# Mutational analysis of a nanobody designed against ACP S-malonyltransferase

A leucine on a surface loop is the most distinctive residue of the site considered here, with side chains from both CDR1 and CDR2 of the starting nanobody gathered around it. The target is an ACP S-malonyltransferase from Planctomycetota, possibly a single domain of the protein, and the binder is a 120-residue VHH. All structures and outcomes are computed rather than measured, and real binding may differ.

Target sequence: MRAIMADNDVHGQMNVMVSLLDSEAWREIWLGLNLSVRTFADLCLSHDVSDAVLWQACQKEQIVLITANRNKDGVDSLEATILACNTLTSLPVLTLADPNQISLSRPYANRVVESMLQYLLYIDNYRGVGRLWLP

Starting design: QVQLQESGGGLVQAGGSLRLSCAASGSLSNIIRMGWYRQAPGKQRELVAAISPGGDTYYANSVKGRFTISRDNAANTVYLQMNSLKPEDTAVYYCNVIKQESEREIKAYWGQGTQVTVSS

Modelled complex:
Amino acid sequence: MRAIMADNDVHGQMNVMVSLLDSEAWREIWLGLNLSVRTFADLCLSHDVSDAVLWQACQKEQIVLITANRNKDGVDSLEATILACNTLTSLPVLTLADPNQISLSRPYANRVVESMLQYLLYIDNYRGVGRLWLP
Amino acid sequence: QVQLQESGGGLVQAGGSLRLSCAASGSLSNIIRMGWYRQAPGKQRELVAAISPGGDTYYANSVKGRFTISRDNAANTVYLQMNSLKPEDTAVYYCNVIKQESEREIKAYWGQGTQVTVSS
């Protein structure tokens, strides 16, 4: 595991979360994980790539994807891709339960960041799970 | 609930072998994976090996080629065959089950642990 990355639908939420990761509350834990934040540009991906292409690229680069995407429709949807391709070595996708509350509530955003850090600290407990929820 | 009972730990000389067993009982539906963790004194617990209900396997790099995980679905039992044991393998070994409890809830279940001691 080398990085975290925001899907297209949660760029704003990622900015809030990264701000909190740099706060006094979380900075030491975040730095100790030795993870980066990666973007579509870092992976040389267009923002219009399919969920399947995005998921595969993240797995190849050992990146934990953060998203609000719950799409089940189509063979290249995120849910269909996880069902077909997920293995015991695969990193989970972290799914925001309520993306809007991250922007509206600092206490809620802190719970999301705390939950994310718990998953990342113990990531080997969650390999092969496919999808996890934030908080 | 899931109950896990480990057995097969003990003292062995370096280069030796042990076979750990884990019997699972209780509510065994919707299991995502079963596996073995270990914890050496003063260290964090680490995943050693895992197996899916479909038979896919995972091994930590430190044990690849030496350890083999397997399962008996009829007996709800997972095995860890440990060959070519090294002093660095000395730890308490824990059986673990990861289960989907509900749509949004994943739960880990743990056994009590079994001591493995590898003497030089």

Residues are numbered sequentially along each chain, not by an antibody scheme. In the starting model, binder Arg33, Ser52, Asp56 and Tyr58 surround that leucine, target Leu88. Binder Arg33 and Tyr37 hydrogen-bond to the target's short helical segment at Asp124 and Asn125. Binder Ile32 and Ile106 lie against target Val129, and binder Arg104 against target Trp133. Each variant is built on and compared with the best design so far, called the template.

## 1. Y58D

Binding to the target under Y58D is predicted to be severely impaired. In the template, the ring of Tyr58 in CDR2 rests on target Leu88 and Thr89, whereas the variant cannot be placed on the target with confidence. Aspartate offers little nonpolar surface and is costly to strip of water, so it is probably a poor cover for a leucine. The starting design remains the template.

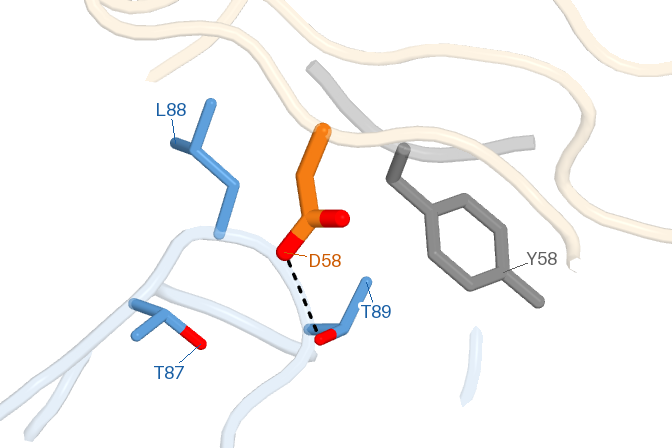
Y58D is shown beside target Thr87, Leu88 and Thr89, with the old side chain gray, the new one orange and the target's residues blue. The close-ups each come from a single predicted structure, whose polar contacts are dashed; the discussion ignores those that don't recur across predictions.

## 2. I32Y

In the modelled complex, I32Y is an affinity-reducing change. Tyrosine at this CDR1 position lies against target Val129, as isoleucine does. Elsewhere, binder Arg33 gains a hydrogen bond to the backbone of target Leu88, and binder Trp110 meets target Asn125. These contacts do not explain the loss, although a compact aliphatic group may fit the valine better than a long ring. Ile32 is retained.

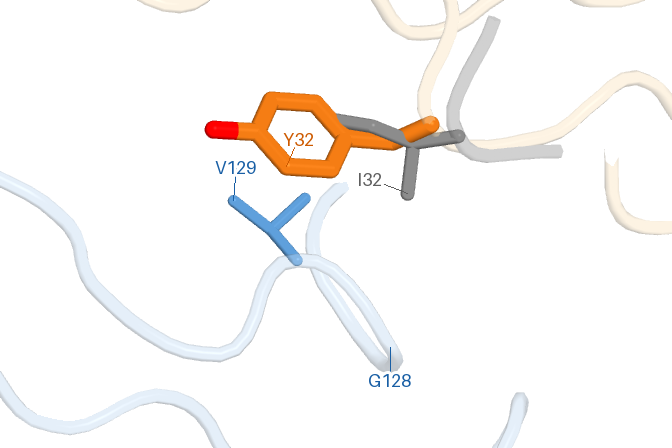
I32Y is shown with target Gly128 and Val129.

## 3. R33K

The predicted outcome for R33K, relative to the template, is a gain. Arg33 in CDR1 leans on target Leu88 and hydrogen-bonds to the backbone of target Asp124 and Arg127. Lysine preserves these interactions and also bonds to the backbone of target Asn125. Backbone carbonyls near the end of a helix are good partners for a positive charge, and the compact ammonium group may settle among them more easily than a broad, flat guanidinium. This variant becomes the template.

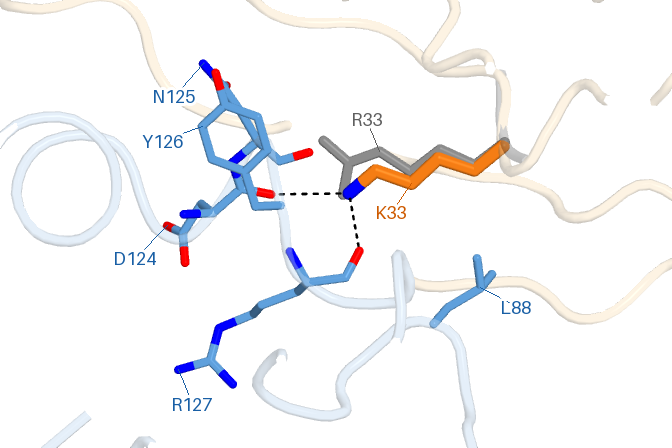
R33K is shown with target Leu88 and the stretch from Asp124 to Arg127.

## 4. K33P+S52D

The pair K33P+S52D is expected to hurt binding badly. No reliable arrangement of the complex emerges. Proline cannot donate the hydrogen bonds that Lys33 makes to the target backbone, and it constrains the binder's own main chain. In CDR2, aspartate introduces a charge where Ser52 only grazes target Leu88. Either mutation could be damaging, and this variant does not separate them. Neither is kept.

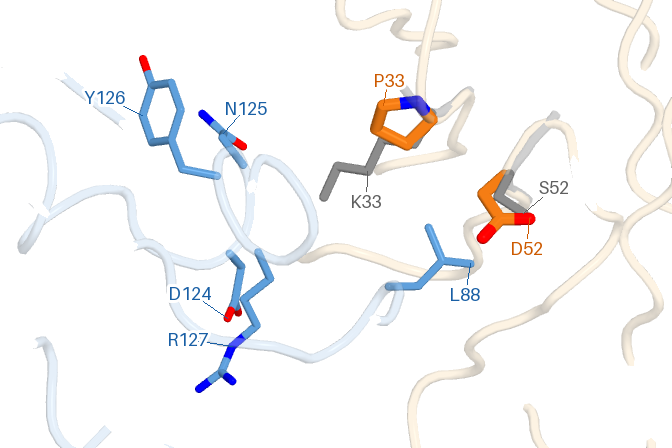
K33P+S52D is laid onto the template's pose, with target Leu88 and Asp124 to Arg127 drawn.

## 5. R104Y

Under R104Y, predicted binding is impaired. Arg104 in CDR3 rests on target Trp133 but lies near another positive charge, target Arg70. Tyrosine keeps the tryptophan contact and replaces the apparent repulsion with a hydrogen bond to Arg70, so the contacts alone do not account for the result. One possibility is that arginine's flexible, cationic side chain suits the indole ring well enough to outweigh the nearby charge. The template is unchanged.

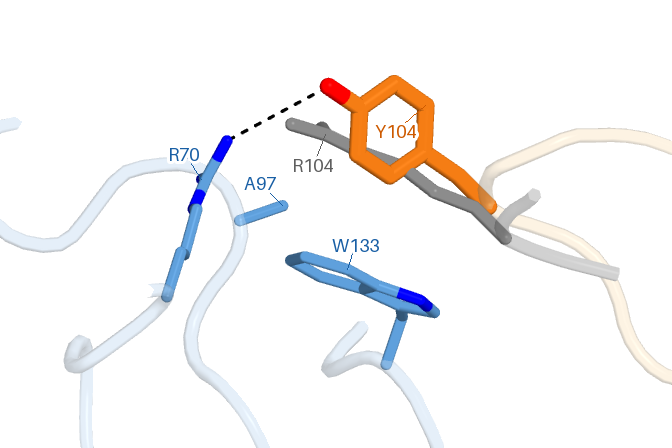
R104Y is shown with target Arg70, Ala97 and Trp133.

## 6. K99R+R104Y

For the binder in complex with the target, K99R+R104Y is computed to reduce affinity. Position 99 in CDR3 has no persistent target contact as either lysine or arginine. Tyr104 again lies on target Trp133, this time without the bond to Arg70, and binder Ile106 loses its contact with target Tyr126. R104Y is unfavorable alone, and adding K99R does not rescue it. Both mutations are discarded.

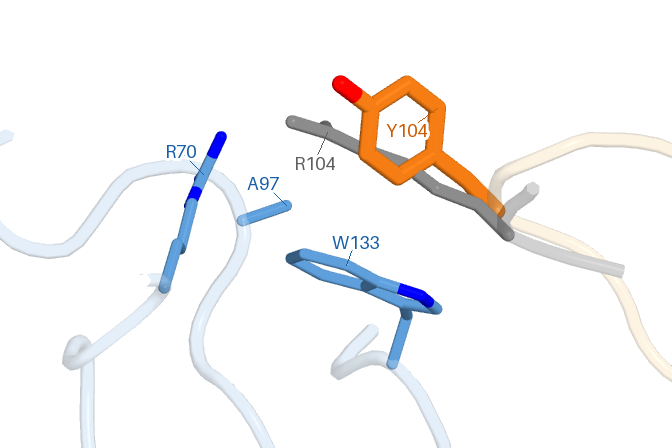
The R104Y mutation of this variant is shown with target Arg70, Ala97 and Trp133.

## 7. K33R+R104Y

Against the template, the predicted outcome for K33R+R104Y is a large loss. The model gives no dependable pose, so new contacts cannot be assigned. The variant restores the less favorable arginine beside the target's helical segment and removes the arginine that rests on target Trp133. Each change alone is compatible with a defined complex, which suggests that their costs accumulate. Lys33 and Arg104 stay.

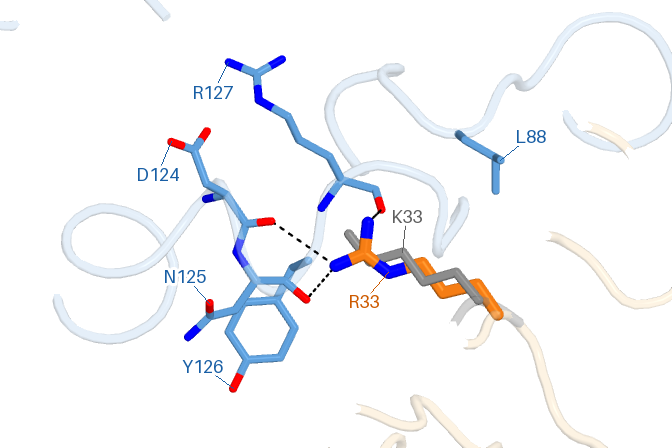
The K33R mutation of this variant is shown with target Leu88 and Asp124 to Arg127.

## 8. Y58F

Y58F is expected to make little difference to binding. Phenylalanine covers target Leu88 and Thr89 just as tyrosine does. Together with Y58D, this suggests that the ring provides the useful contact and the hydroxyl is dispensable. With no clear advantage to the mutation, the template keeps Tyr58.

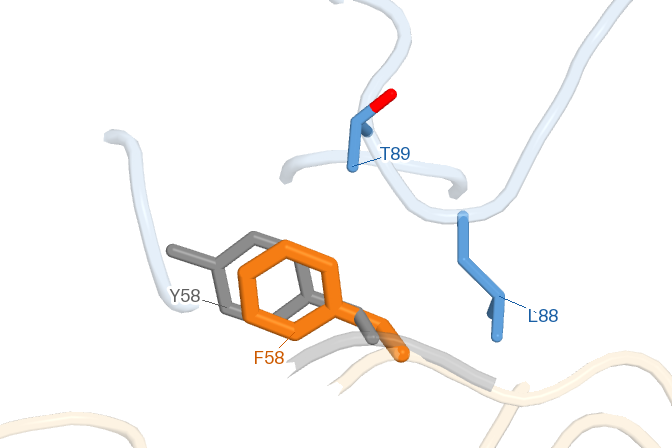
Y58F is shown with target Leu88 and Thr89.

## 9. T57S

Binding under T57S is preserved in the prediction. Both threonine and serine at this CDR2 position only brush target Leu88, so the deleted methyl group probably contributes little to the interface. The mutation is not carried forward.

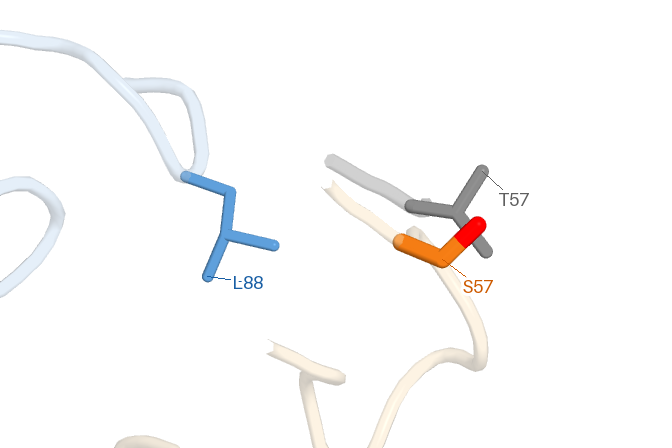
T57S is shown with target Leu88.

## 10. K33G

In the model, K33G is a strongly affinity-reducing change. The binder no longer adopts a credible pose. Glycine removes both the hydrocarbon chain that lies on target Leu88 and the charged tip that bonds to the backbone of target Asp124, Asn125 and Arg127, and it may also loosen the binder's main chain. Lysine, arginine, proline and glycine together point to a need for a long hydrogen-bond donor here, though proline is tested only in a pair. Lys33 is retained.

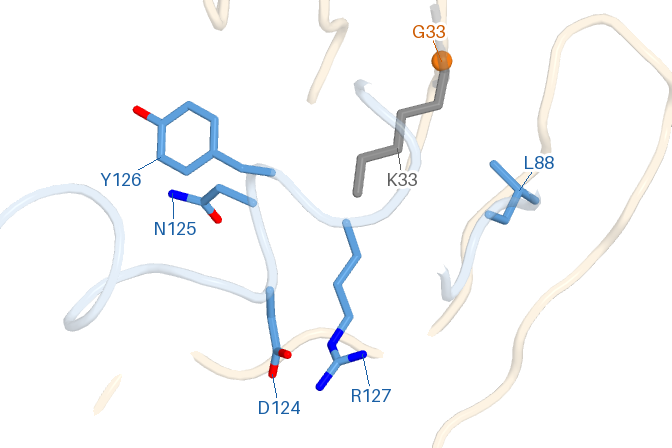
K33G is laid onto the template's pose, with target Leu88 and Asp124 to Arg127 drawn.

## 11. D56E

The computed outcome for D56E, with the template as the point of comparison, is a gain. Asp56 in CDR2 makes only glancing contact with target Leu88 in this template. Glutamate lies against both target Thr87 and Leu88 and forms a hydrogen bond to the Leu88 backbone. Since the charge is unchanged, the benefit probably comes from reach: an extra methylene adds packing surface and brings the carboxylate to the loop's main chain. This variant becomes the template.

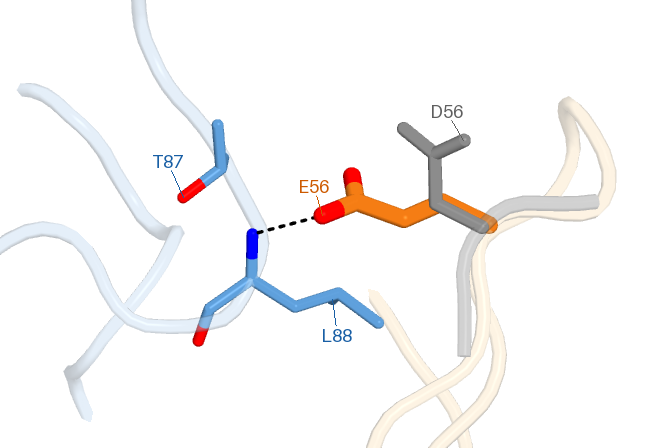
D56E is shown with target Thr87 and Leu88.

## 12. S52G

S52G is predicted to hurt binding. In the current template, Ser52 sits against target Leu88, while glycine scarcely reaches it. Binder Glu56 also loses its contact with target Thr87 and its hydrogen bond to the Leu88 backbone. The small serine may therefore both fill space beside the leucine and hold CDR2 in a shape that positions the glutamate. Ser52 stays.

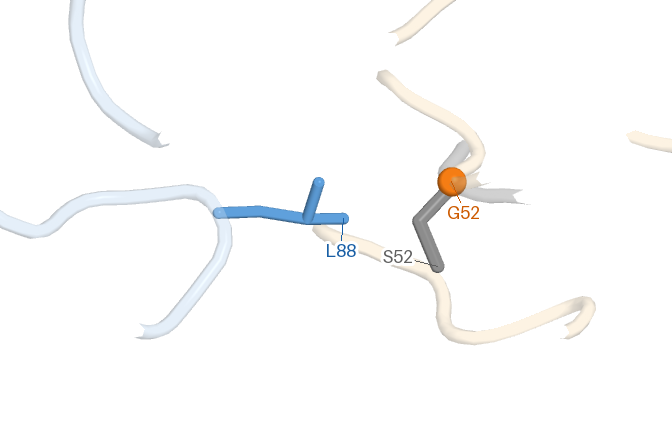
S52G is shown with target Leu88.

## 13. I32Q+I106L

Binding to the target under I32Q+I106L is expected to be impaired. Glutamine at position 32 gives up the steady contact that isoleucine makes with target Val129. In CDR3, Leu106 touches target Tyr126, Val129 and Leu132, as Ile106 does, and the backbone of binder Glu103 gains a hydrogen bond to target Trp133. The lost nonpolar contact is a plausible cause, but neither mutation is tested alone, and leucine's different shape may also matter. The template is unchanged.

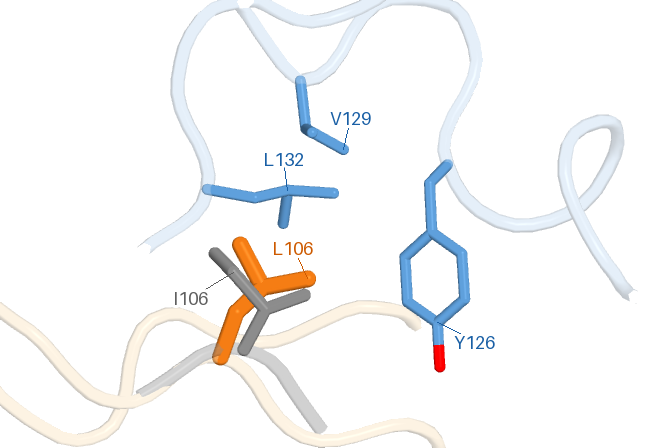
The I106L mutation of this variant is shown with target Tyr126, Val129 and Leu132.

## 14. R104Y

On the template that now carries Glu56, R104Y is modelled as an affinity-reducing change. Tyrosine keeps the contact with target Trp133 and makes no bond to Arg70. Binder Tyr37 gains packing and a backbone hydrogen bond at target Asn125, and the backbone of binder Glu103 bonds to Trp133. The contacts again leave the loss unexplained, but its recurrence on a different template strengthens the case for Arg104, which is retained.

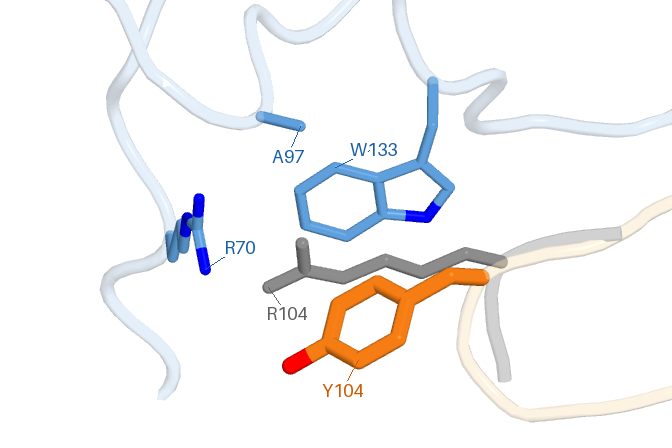
R104Y is shown on the Glu56 template with target Arg70, Ala97 and Trp133.

## 15. I106V+A108L

The predicted outcome for I106V+A108L, relative to the template, is a gain. Valine at position 106 stays on target Val129 and Leu132 but no longer reaches Tyr126. Further along CDR3, leucine replaces an alanine with no lasting target contact and rests on target Asn125 and Tyr126. Binder Ile98 also comes against target Val129, while Lys33 loses its bonds to the backbone of target Asp124 and Asn125.

Broader nonpolar coverage appears to outweigh the lost hydrogen bonds. The smaller valine may make room for the leucine, but the improvement can be credited only to the pair. Both mutations are carried forward.

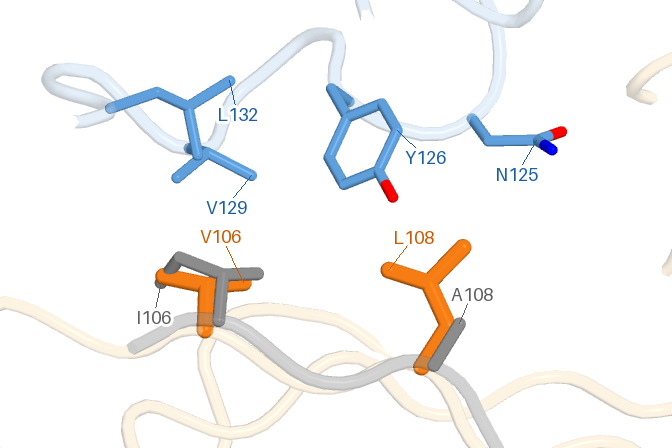
I106V+A108L is shown with target Asn125, Tyr126, Val129 and Leu132.

## The final design

The best design overall carries R33K+D56E+I106V+A108L. It is predicted to bind far better than the starting design, and its interface is modelled with confidence.

Final design: QVQLQESGGGLVQAGGSLRLSCAASGSLSNIIKMGWYRQAPGKQRELVAAISPGGETYYANSVKGRFTISRDNAANTVYLQMNSLKPEDTAVYYCNVIKQESEREVKLYWGQGTQVTVSS

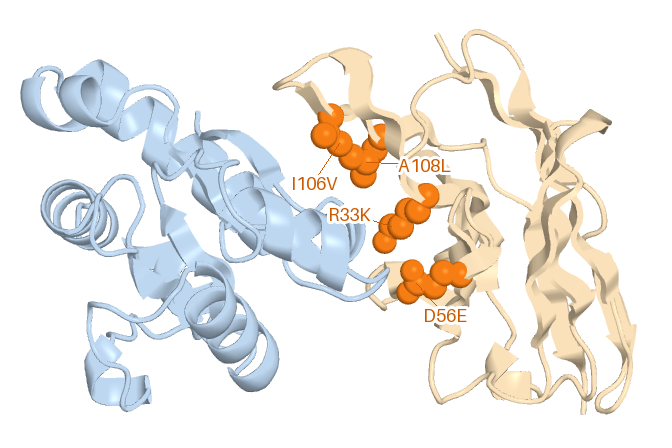
The final complex is shown with the target pale blue, the binder pale orange and the side chains that differ from the start as orange spheres.

## What this target wants from a binder

Around target Leu88, the predictions favor an aromatic ring at binder position 58, either tyrosine or phenylalanine, a glutamate at 56 long enough to reach the loop backbone, and serine at 52. Position 57 tolerates serine or threonine. At position 33 they favor lysine over arginine, lying along Leu88 and bonding to the backbone of target Arg127.

Across target Asn125, Tyr126, Val129 and Leu132, they favor aliphatic coverage from binder Ile32, Ile98 and the pair Val106 and Leu108. Framework residues Tyr37 and Trp110 also rest on Asn125 in the final model, with Tyr37 bonding to the backbone of target Asp124, though neither is varied. Against target Trp133, arginine at binder position 104 is preferred to tyrosine despite the nearby target Arg70.

The predictions disfavor aspartate at binder position 58, glycine at 33 or 52, and tyrosine at 32 or 104, as well as the pairs K33P+S52D and I32Q+I106L. Added hydrogen bonds or the removal of a like charge do not by themselves ensure better predicted binding. The favored changes are modest adjustments of side-chain length and shape that keep the target's nonpolar residues covered and its backbone engaged.